# Tuning an antibody against the loops of a pentapeptide repeat protein

An aspartate sits in a loop of the target, a pentapeptide repeat protein from Planctomycetaceae, with a tryptophan, a leucine and a lysine of the starting antibody Fv gathered around it. All the complexes described here are computer models, and the binding outcomes drawn from them are predictions.

Target: MNDDIDGEELLRRYSNGERVFVGVCLADGSVLEGANLQGTTFQDGFFSDIDARRTNLQGVTFRNMNLKCTDFRGADLTDAVFENVLIEHAAFKGAVVTNTVFTGMMFHGQEIKGFRPDEWDWDDSPA

Starting Fv: VH: EVQLVESGGGLVQPGGSLRLSCAASGFTFSKYWMSWVRQAPGKGLEWVSVISLRENTDYADSVKGRFTISRHNSKNTLYLQMNSLRAEDTAVYYCARDDKRLDVWGQGTTVTVSS VL: DIVMTQSPSFLSASVGDRVTITCRASQGIFILLAWYQQKPGKAPKLLIYANSKLESGVPSRFSGSGSGTEFTLTISSLQPEDFATYYCQQAFLGSSDTFGQGTKLEIK

The two are predicted to dock like this:
């Protein structure tokens, strides 16, 4: 069952110990800048148009997620897993990507081969 | 009452241009993604274009390079600039509010491309 | 490109019948699905979003189910006002979404 929540509600549930969010549709335009969401799994939902700058996302999993237009610049994605995600107009420049796994990074229905997070910014498209 | 009202349709020759407008009311326009969807006579729905909160845009391959979606948030208006029109662009054009699904639709404006 | 295929394309049924319409996606990334109803000369109307959530004001005889690449719209007891064309739409991006070709439901 899908949840429609905003960023404040997400952080409240995280602070209460919740780490697995299946079918969650985070409100477009939510601001999570600087927040801690390490060790969280997001699956089968929306994390789109989110301000996630400098967010602690260590060990996060995004599986089957819409990440379009989300700003991950400066986020800590150490040990994160991205699996089958939509990334049109997302930004990753300056994110820490140590041991980060990128599989199925999708752009316009096509998988990006050789995804380069250090070069991916806002209006970039695959060359 | 949430409403979307399209305008600007008409008859145009191949190679011509038209600009469609969609007037929005009853909601905070700047907080929503907006889409255009078209329907050729006797055919199904075809997504055309979308614009996000930050004015990022995407287009169907069939119109990419010829159509431009834009918005004017202080006027609560969505636009579709259509250039280099072709006969296959003949359709009813709907604007729709896009909140992860198309939950509010206008009644459409008809574009006919014919010589 | 992702292709949404509906079946059947055409369905004839009587008032009171239970009807099912299937939508299949060509690729495995399938997060959310919406169903729309369209009557002749009218704009489409949202019925179901997020696979199974009923839009406000839509009768409870409509339901959605499915997962992966196969999804079903069910009308449990057809009413006269349900004769229309039905479209599915996969909502992976909200911006690159594709519609099925439609299922026309007519009175028998």
């Amino acid at each position: 069952m899908n949840d429609d929540i905003d960023g404040e509600e997400l952080l409240r549930r995280y602070s209460n110990g919740e780490r697995v969010f299946v079918g969650v549709c985070l409100a477009d335009g939510s601001v999570l800048e600087g927040a801690n969401l390490q060790g969280t799994t997001f699956q089968d939902g929306f994390f789109s148009d989110i301000d996630a700058r400098r967010t602690n996302l260590q060990g996060v999993t995004f599986r089957n997620m819409n990440l379009k237009c989300t700003d991950f610049r400066g986020a800590d994605l150490t040990d994160a897993v991205f699996e089958n995600v939509l990334i049109e107009h997302a930004a990753f420049k300056g994110a820490v990507v140590t041991n980060t796994v990128f599989t199925g990074m999708m752009f316009h229905g096509q998988e990006i081969k050789g995804f380069r997070p250090d070069e991916w910014d806002w209006d970039d498209s695959p060359a | 009452e949430v409403q979307l009202v399209e305008s600007g349709g008409g008859l145009v020759q191949p190679g011509g241009s038209l600009r469609l407008s969609c007037a929005a009311s009853g909601f905070t326009f700047s907080k929503y993604w907006m889409s255009w969807v078209r329907q050729a006579p006797g055919k199904g729905l075809e997504w055309v274009s979308v614009i996000s909160l930050r004015e990022n845009t995407d287009y169907a391959d069939s119109v990419k390079g010829r159509f431009t979606i834009s918005r004017h948030n202080s006027k609560n208006t969505l636009y579709l600039q259509m250039n280099s029109l072709r006969a296959e662009d003949t359709a009813v054009y709907y604007c729709a509010r896009d909140d992860k699904r198309l939950d509010v639709w206008g009644q459409g404006t008809t574009v006919t491309v014919s010589s | 490109d992702i292709v949404m295929t509906q079946s059947p394309s055409f369905l004839s049924a009587s008032v009171g019948d239970r009807v099912t319409i299937t939508c299949r996606a060509s690729q495995g990334i399938f997060i959310l699905l919406a169903w729309y109803q369209q009557k002749p000369g009218k704009a489409p109307k949202l019925l179901i979003y997020a696979n199974s959530k009923l839009e406000s004001g839509v009768p409870s005889r409509f339901s959605g189910s499915g997962s992966g690449t196969e999804f079903t719209l069910t009308i449990s007891s057809l009413q006269p006002e349900d004769f229309a064309t039905y479209y599915c739409q996969q909502a992976f991006l909200g911006s690159s979404d594709t519609f099925g070709q439609g299922t026309k439901l007519e009175i028998k």

Numbering runs sequentially along each chain, without an antibody numbering scheme. Binder residues are marked VH or VL; unmarked ones belong to the target. The aspartate is Asp28, flanked by acidic Asp49 and hydrophobic Cys25 and Phe46. Each variant is built from and compared with the incumbent, the best design so far.

## 1. VH Asn56→Phe + VL Ala91→Ser

VH Asn56, in CDR-H2, packs against Cys69 and His89, while VL Ala91, in CDR-L3, grazes Phe46 and Asn66. The pair is expected to help and becomes the incumbent.

VH Phe56 keeps both contacts and reaches Trp122, and VL Phe30 picks up Asn64. VL Ser91 stays peripheral. A ring bridging two aromatic target residues is the likelier benefit, though neither mutation is tested alone.

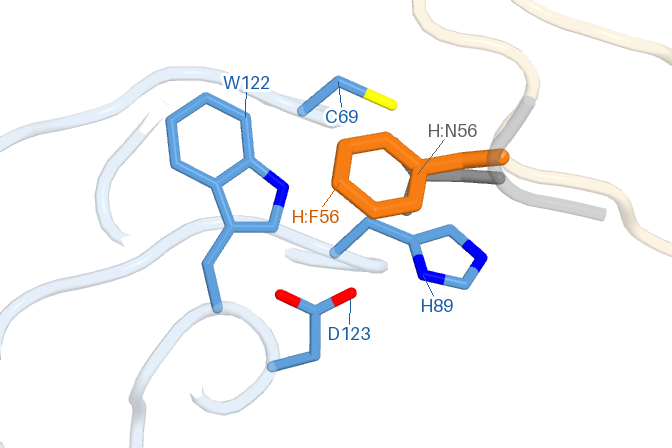
VH Asn56→Phe near Cys69, His89 and Trp122, with the old side chain gray, the new one orange and target residues blue. Here and below, any dashes link polar atoms that lie close in one sampled model; only those that persist from model to model count as bonds in the text.

## 2. VH Lys100→His + VL Phe30→Leu

From CDR-H3, VH Lys100 lies against Cys25 and Phe46, hydrogen-bonds to the Leu26 backbone and forms a salt bridge with Asp28. VL Phe30, in CDR-L1, rests on Asn64 and Asn84. Changing both is expected to hurt badly.

The variant has no dependable pose, so its contacts cannot explain the result. The incumbent stays.

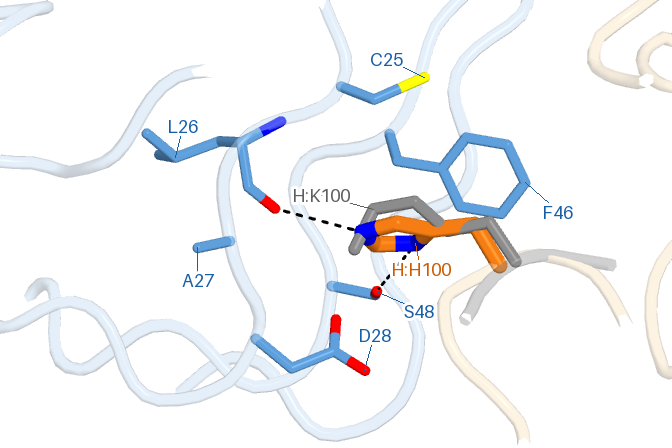
VH Lys100→His beside Cys25, Leu26, Asp28 and Phe46.

## 3. VH Arg54→Trp + VL Leu32→Glu

VH Arg54, in CDR-H2, pairs with Asp49 and leans on Trp122; VL Leu32, in CDR-L1, covers Phe46. This variant is expected to hurt severely and is dropped.

Its placement is uncertain. Removing a positive charge and adding a negative one plausibly suits this acidic surface poorly.

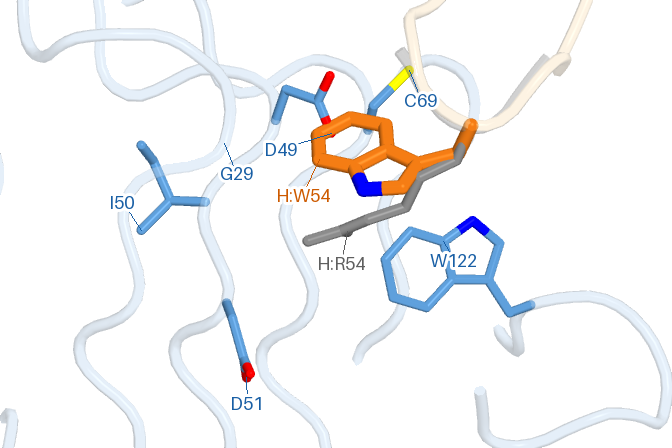
VH Arg54→Trp overlaid on the incumbent's pose, near Asp49, Cys69 and Trp122.

## 4. VH Arg54→Met + VH Arg101→Asp

VH Arg54 has its salt bridge to Asp49, and VH Arg101, in CDR-H3, just brushes Asp4. Replacing them is expected to hurt a great deal, so both stay.

No reliable complex emerges. Methionine cannot form a salt bridge, and the new aspartate may repel Asp4.

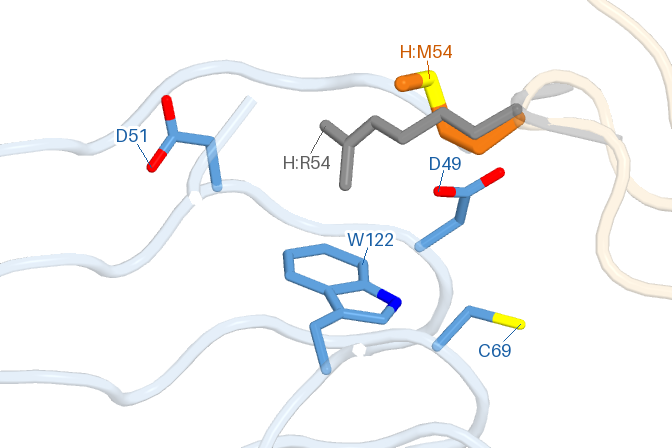
VH Arg54→Met overlaid on the incumbent's pose, near Asp49, Asp51 and Trp122.

## 5. VL Phe30→Tyr + VL Phe92→Tyr

VL Phe30 touches Asn64 and Asn84, and VL Phe92, in CDR-L3, touches Leu86. Adding a hydroxyl to each is expected to hurt greatly, and the variant is discarded.

The model cannot place it convincingly. Burying a hydroxyl without a partner is costly, which could apply at either position.

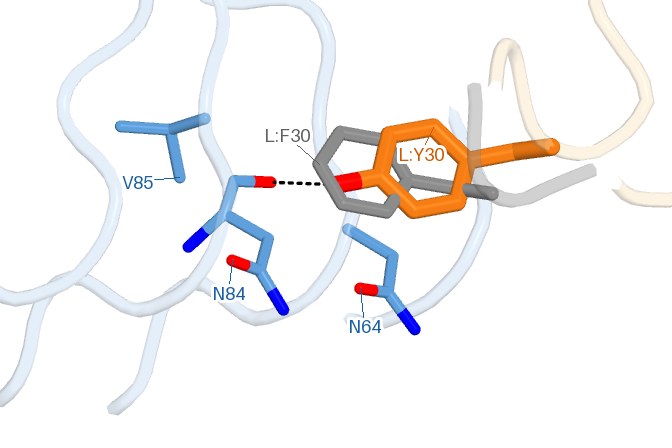
VL Phe30→Tyr beside Asn64, Asn84 and Val85.

## 6. VH Lys100→Tyr + VL Leu32→Lys

Both original residues pack against Phe46, and VH Lys100 also holds Leu26 and Asp28. The combination is expected to hurt heavily, leaving the incumbent in place.

The pose is unresolved. Both charges have now fared poorly at VL 32, suggesting that Phe46 prefers a nonpolar neighbour, although tyrosine may also crowd VH 100.

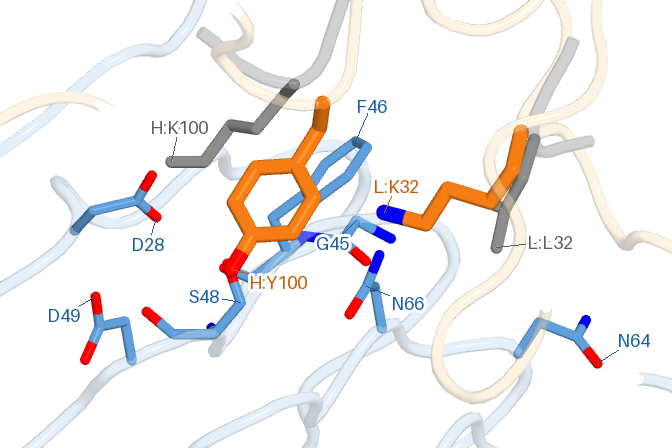
VH Lys100→Tyr + VL Leu32→Lys overlaid on the incumbent's pose, around Asp28, Gly45 and Phe46.

## 7. VH Thr57→Ala + VH Lys100→His

VH Thr57, in CDR-H2, makes a backbone hydrogen bond with His89, while VH Lys100 bridges to Asp28. These mutations are expected to help, and both carry forward.

VH His100 retains the contacts with Cys25, Phe46 and the Leu26 backbone, and hydrogen-bonds to Asp28 and Ser48. VH Ala57 only skims His89. Elsewhere, VL Tyr49 meets Asp4 and VH Arg54 loses its bridge to Asp49. Histidine's compact polar ring seems to suit this mixed pocket, but variant 2 shows that the outcome depends on its companions.

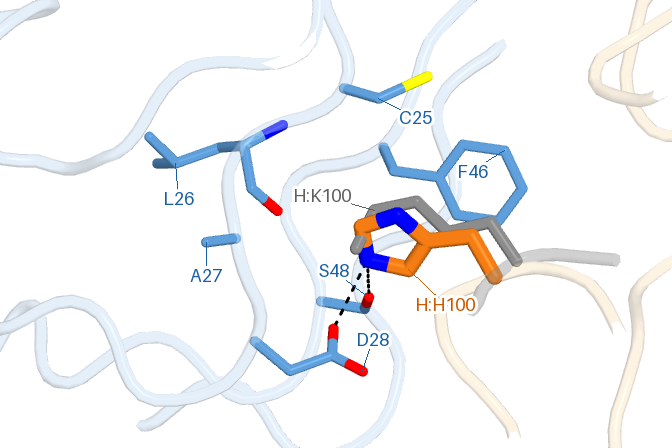
VH Lys100→His among Cys25, Leu26, Asp28, Phe46 and Ser48.

## 8. VH Ala57→His + VH Asp58→Thr

VH Ala57 hardly contacts His89, whereas its neighbour VH Asp58 packs against that ring and hydrogen-bonds to it. The exchange is expected to hurt sharply and is not kept.

No trustworthy pose results. Losing the carboxylate, which also paired with Lys68 in the starting design, is one possible cause; added bulk at VH 57 is another.

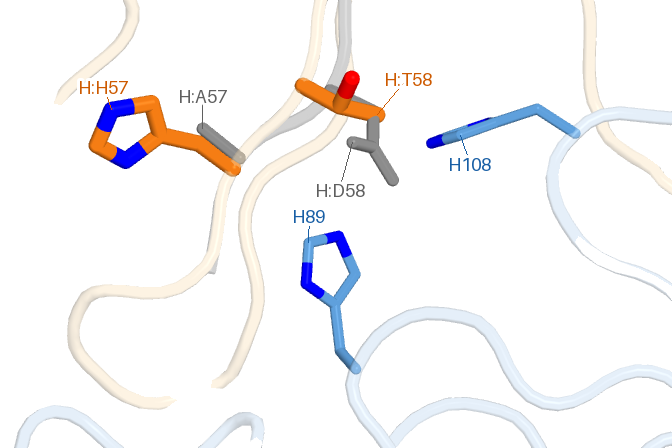
VH Ala57→His + VH Asp58→Thr overlaid on the incumbent's pose, near His89 and His108.

## 9. VH His100→Lys + VL Phe30→Lys

VH His100 occupies the pocket between Asp28 and Phe46, and VL Phe30 lies on Asn64. Two lysines here are expected to hurt badly, so the incumbent stands.

The complex is poorly defined. Earlier incumbents accommodated VH Lys100, which casts more suspicion on VL Lys30. Positive charge apparently does not help everywhere on an acidic target.

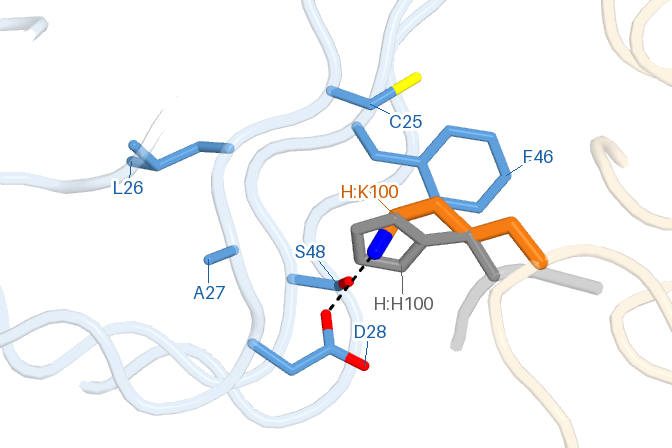
VH His100→Lys near Cys25, Asp28, Phe46 and Ser48.

## 10. VH Leu53→Tyr + VL Leu54→Phe

VH Leu53, in CDR-H2, packs against Asp28 and Asp49, and its backbone hydrogen-bonds to Asp49. VL Leu54, in CDR-L2, has no lasting target contact. Enlarging both is expected to hurt severely, and neither change is retained.

The variant finds no clear pose. Tyrosine may be too large for the space beside the two aspartates.

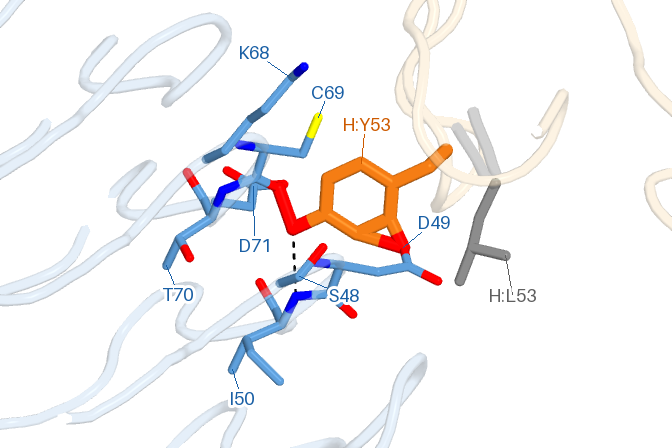
VH Leu53→Tyr near Asp49, Lys68, Cys69 and Asp71.

## 11. VH Leu53→Asn + VH His100→Trp

Both original residues contact Asp28, with VH Leu53 also reaching Asp49 and VH His100 reaching Phe46. This pair is expected to hurt greatly and is set aside.

Its docking is unreliable. Asparagine offers less nonpolar surface than leucine, and tryptophan may overfill the pocket.

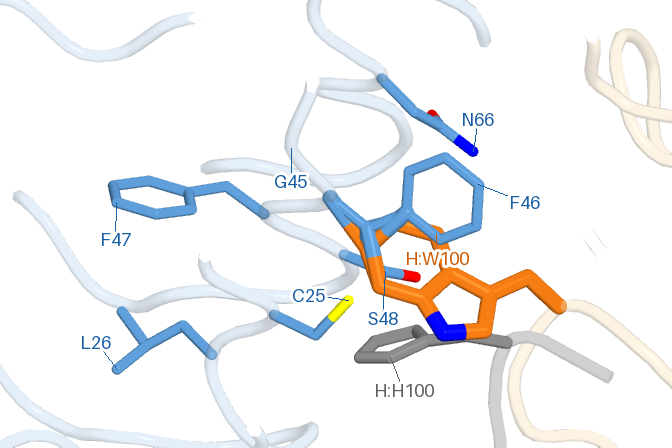
VH His100→Trp near Cys25, Leu26, Phe46 and Ser48.

## 12. VH Arg54→His + VH His100→Trp

VH Arg54 now forms a salt bridge with Asp71, close to the like-charged Arg73. VH His100 hydrogen-bonds to Leu26, Asp28 and Ser48. The variant is expected to hurt heavily, and the incumbent remains.

Again the pose is doubtful. Histidine lacks arginine's reach and dependable charge, and tryptophan's bulk is still a suspect.

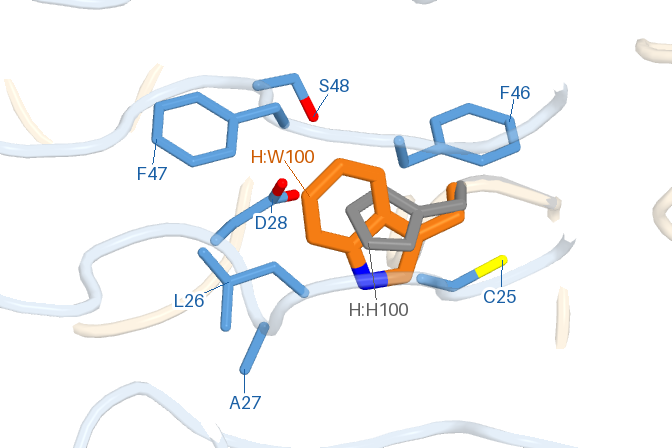
VH His100→Trp overlaid on the incumbent's pose, among Cys25, Asp28, Phe46 and Ser48.

## 13. VH Lys31→Thr + VH Asp58→Ser

VH Lys31, in CDR-H1, lightly touches Asp28, and VH Asp58 holds His89. Swapping in small hydroxyl side chains is expected to hurt a great deal, so neither is adopted.

No convincing complex forms. The echo of variant 8 points toward the lost carboxylate, though removing a lysine near Asp28 could contribute.

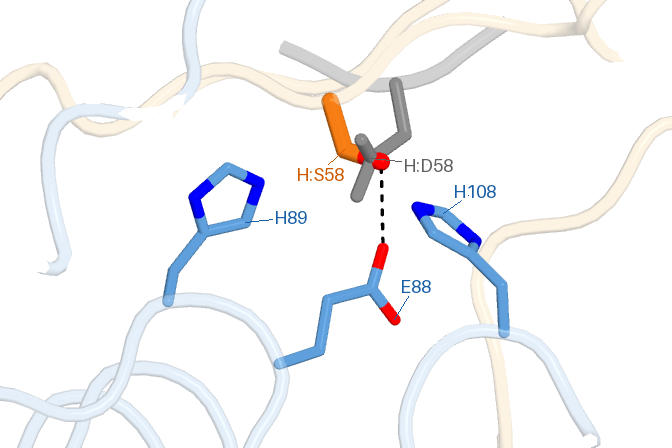
VH Asp58→Ser beside Glu88, His89 and His108.

## 14. VH Leu53→Ile + VL Phe92→Tyr

VH Leu53 sits against Asp28 and Asp49, and VL Phe92 against Leu86. These conservative mutations are expected to hurt sharply and are discarded.

The placement is unsettled. Isoleucine branches nearer the backbone and could disturb the hydrogen bond to Asp49; alternatively, as in variant 5, the tyrosine hydroxyl may fit poorly.

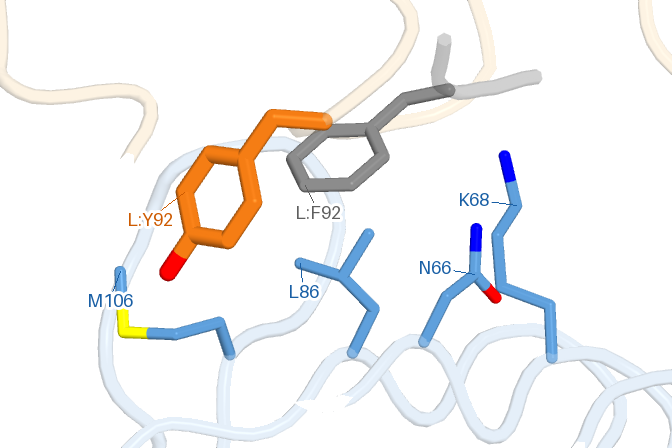
VL Phe92→Tyr near Asn66, Lys68, Leu86 and Met106.

## 15. VH Leu53→Asn + VL Lys53→Thr

VH Leu53 lies across Asp28 and Asp49, while VL Lys53, in CDR-L2, hydrogen-bonds to the Gly23 backbone. Changing them is expected to hurt badly, and the incumbent holds.

There is no credible pose to inspect. Larger, polar and isomeric replacements at VH 53 have all accompanied losses, suggesting that leucine's shape matters. Shortening VL Lys53 also removes a charge near the target's acidic N-terminus.

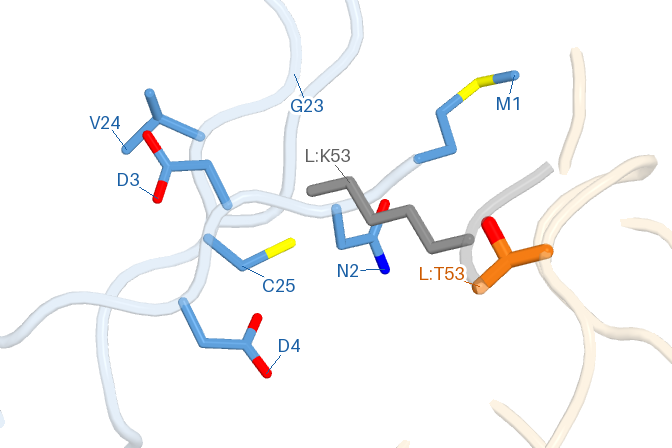
VL Lys53→Thr near Asp3, Asp4 and Gly23.

## 16. VH Asp99→Asn + VL Phe30→Leu

VH Asp99, in CDR-H3, sits near the like-charged Asp28, and VL Phe30 packs against Asn64. This variant is expected to help and becomes the incumbent.

Neither new residue keeps a steady target contact, and two hydrogen bonds disappear: VH His100 to Leu26 and VL Lys53 to Gly23. Relief of repulsion from Asp28 is a plausible reason for the gain, though it is not isolated. Both mutations of variant 2 are now present, and the contacts do not explain why they fared so poorly there.

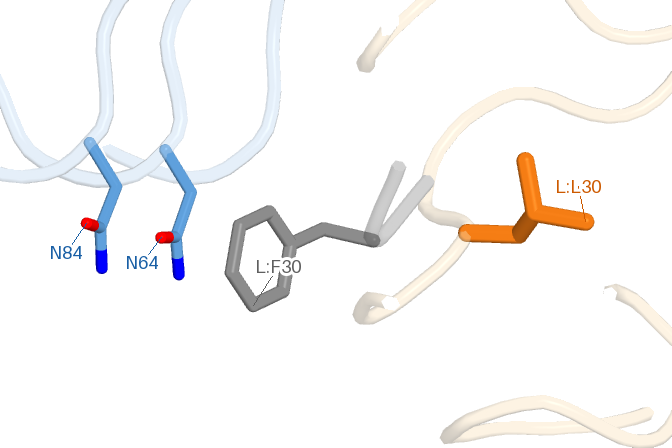
VL Phe30→Leu beside Asn64 and Asn84.

## What the target favors

Variant 16 is the best overall, carrying VH Phe56, Ala57, Asn99 and His100 with VL Leu30 and Ser91. It is predicted to bind far better than the start, with moderate confidence in the modelled interface.

Final Fv: VH: EVQLVESGGGLVQPGGSLRLSCAASGFTFSKYWMSWVRQAPGKGLEWVSVISLREFADYADSVKGRFTISRHNSKNTLYLQMNSLRAEDTAVYYCARDNHRLDVWGQGTTVTVSS VL: DIVMTQSPSFLSASVGDRVTITCRASQGILILLAWYQQKPGKAPKLLIYANSKLESGVPSRFSGSGSGTEFTLTISSLQPEDFATYYCQQSFLGSSDTFGQGTKLEIK

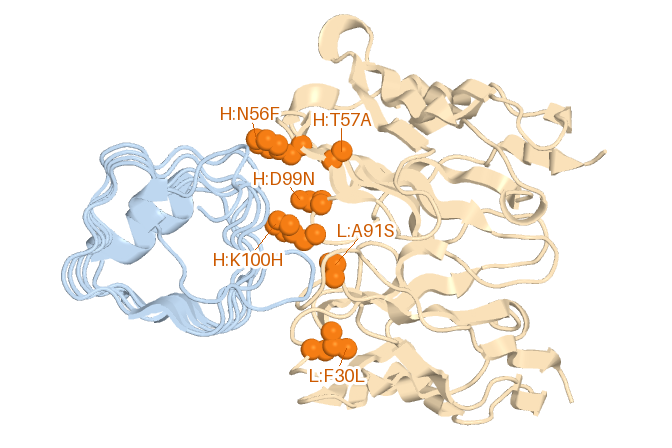
The final complex, with the target pale blue, the binder pale orange and side chains that differ from the start as orange spheres.

Because mutations came in pairs, preferences at single positions are inferences. Around Asp28 and Asp49, the predictions favor hydrogen bonding and close packing from VH Trp33, which was never varied, VH Leu53 and a compact VH His100, with neutral VH Asn99 nearby. They favor an aromatic ring at VH 56 against Cys69, His89 and Trp122, and nonpolar side chains at VL 32 against Phe46 and VL 92 against Asn64 to Asn66.

Charges are favored where they have partners: VH Arg54 with Asp71, VH Asp58 with Lys68 and His89, and VH Arg101 and VL Lys53 with Asp4. The predictions argue against removing these, replacing VH Leu53, putting a large aromatic at VH 100, adding a hydroxyl at VL 92, or placing charge at VL 30 or VL 32.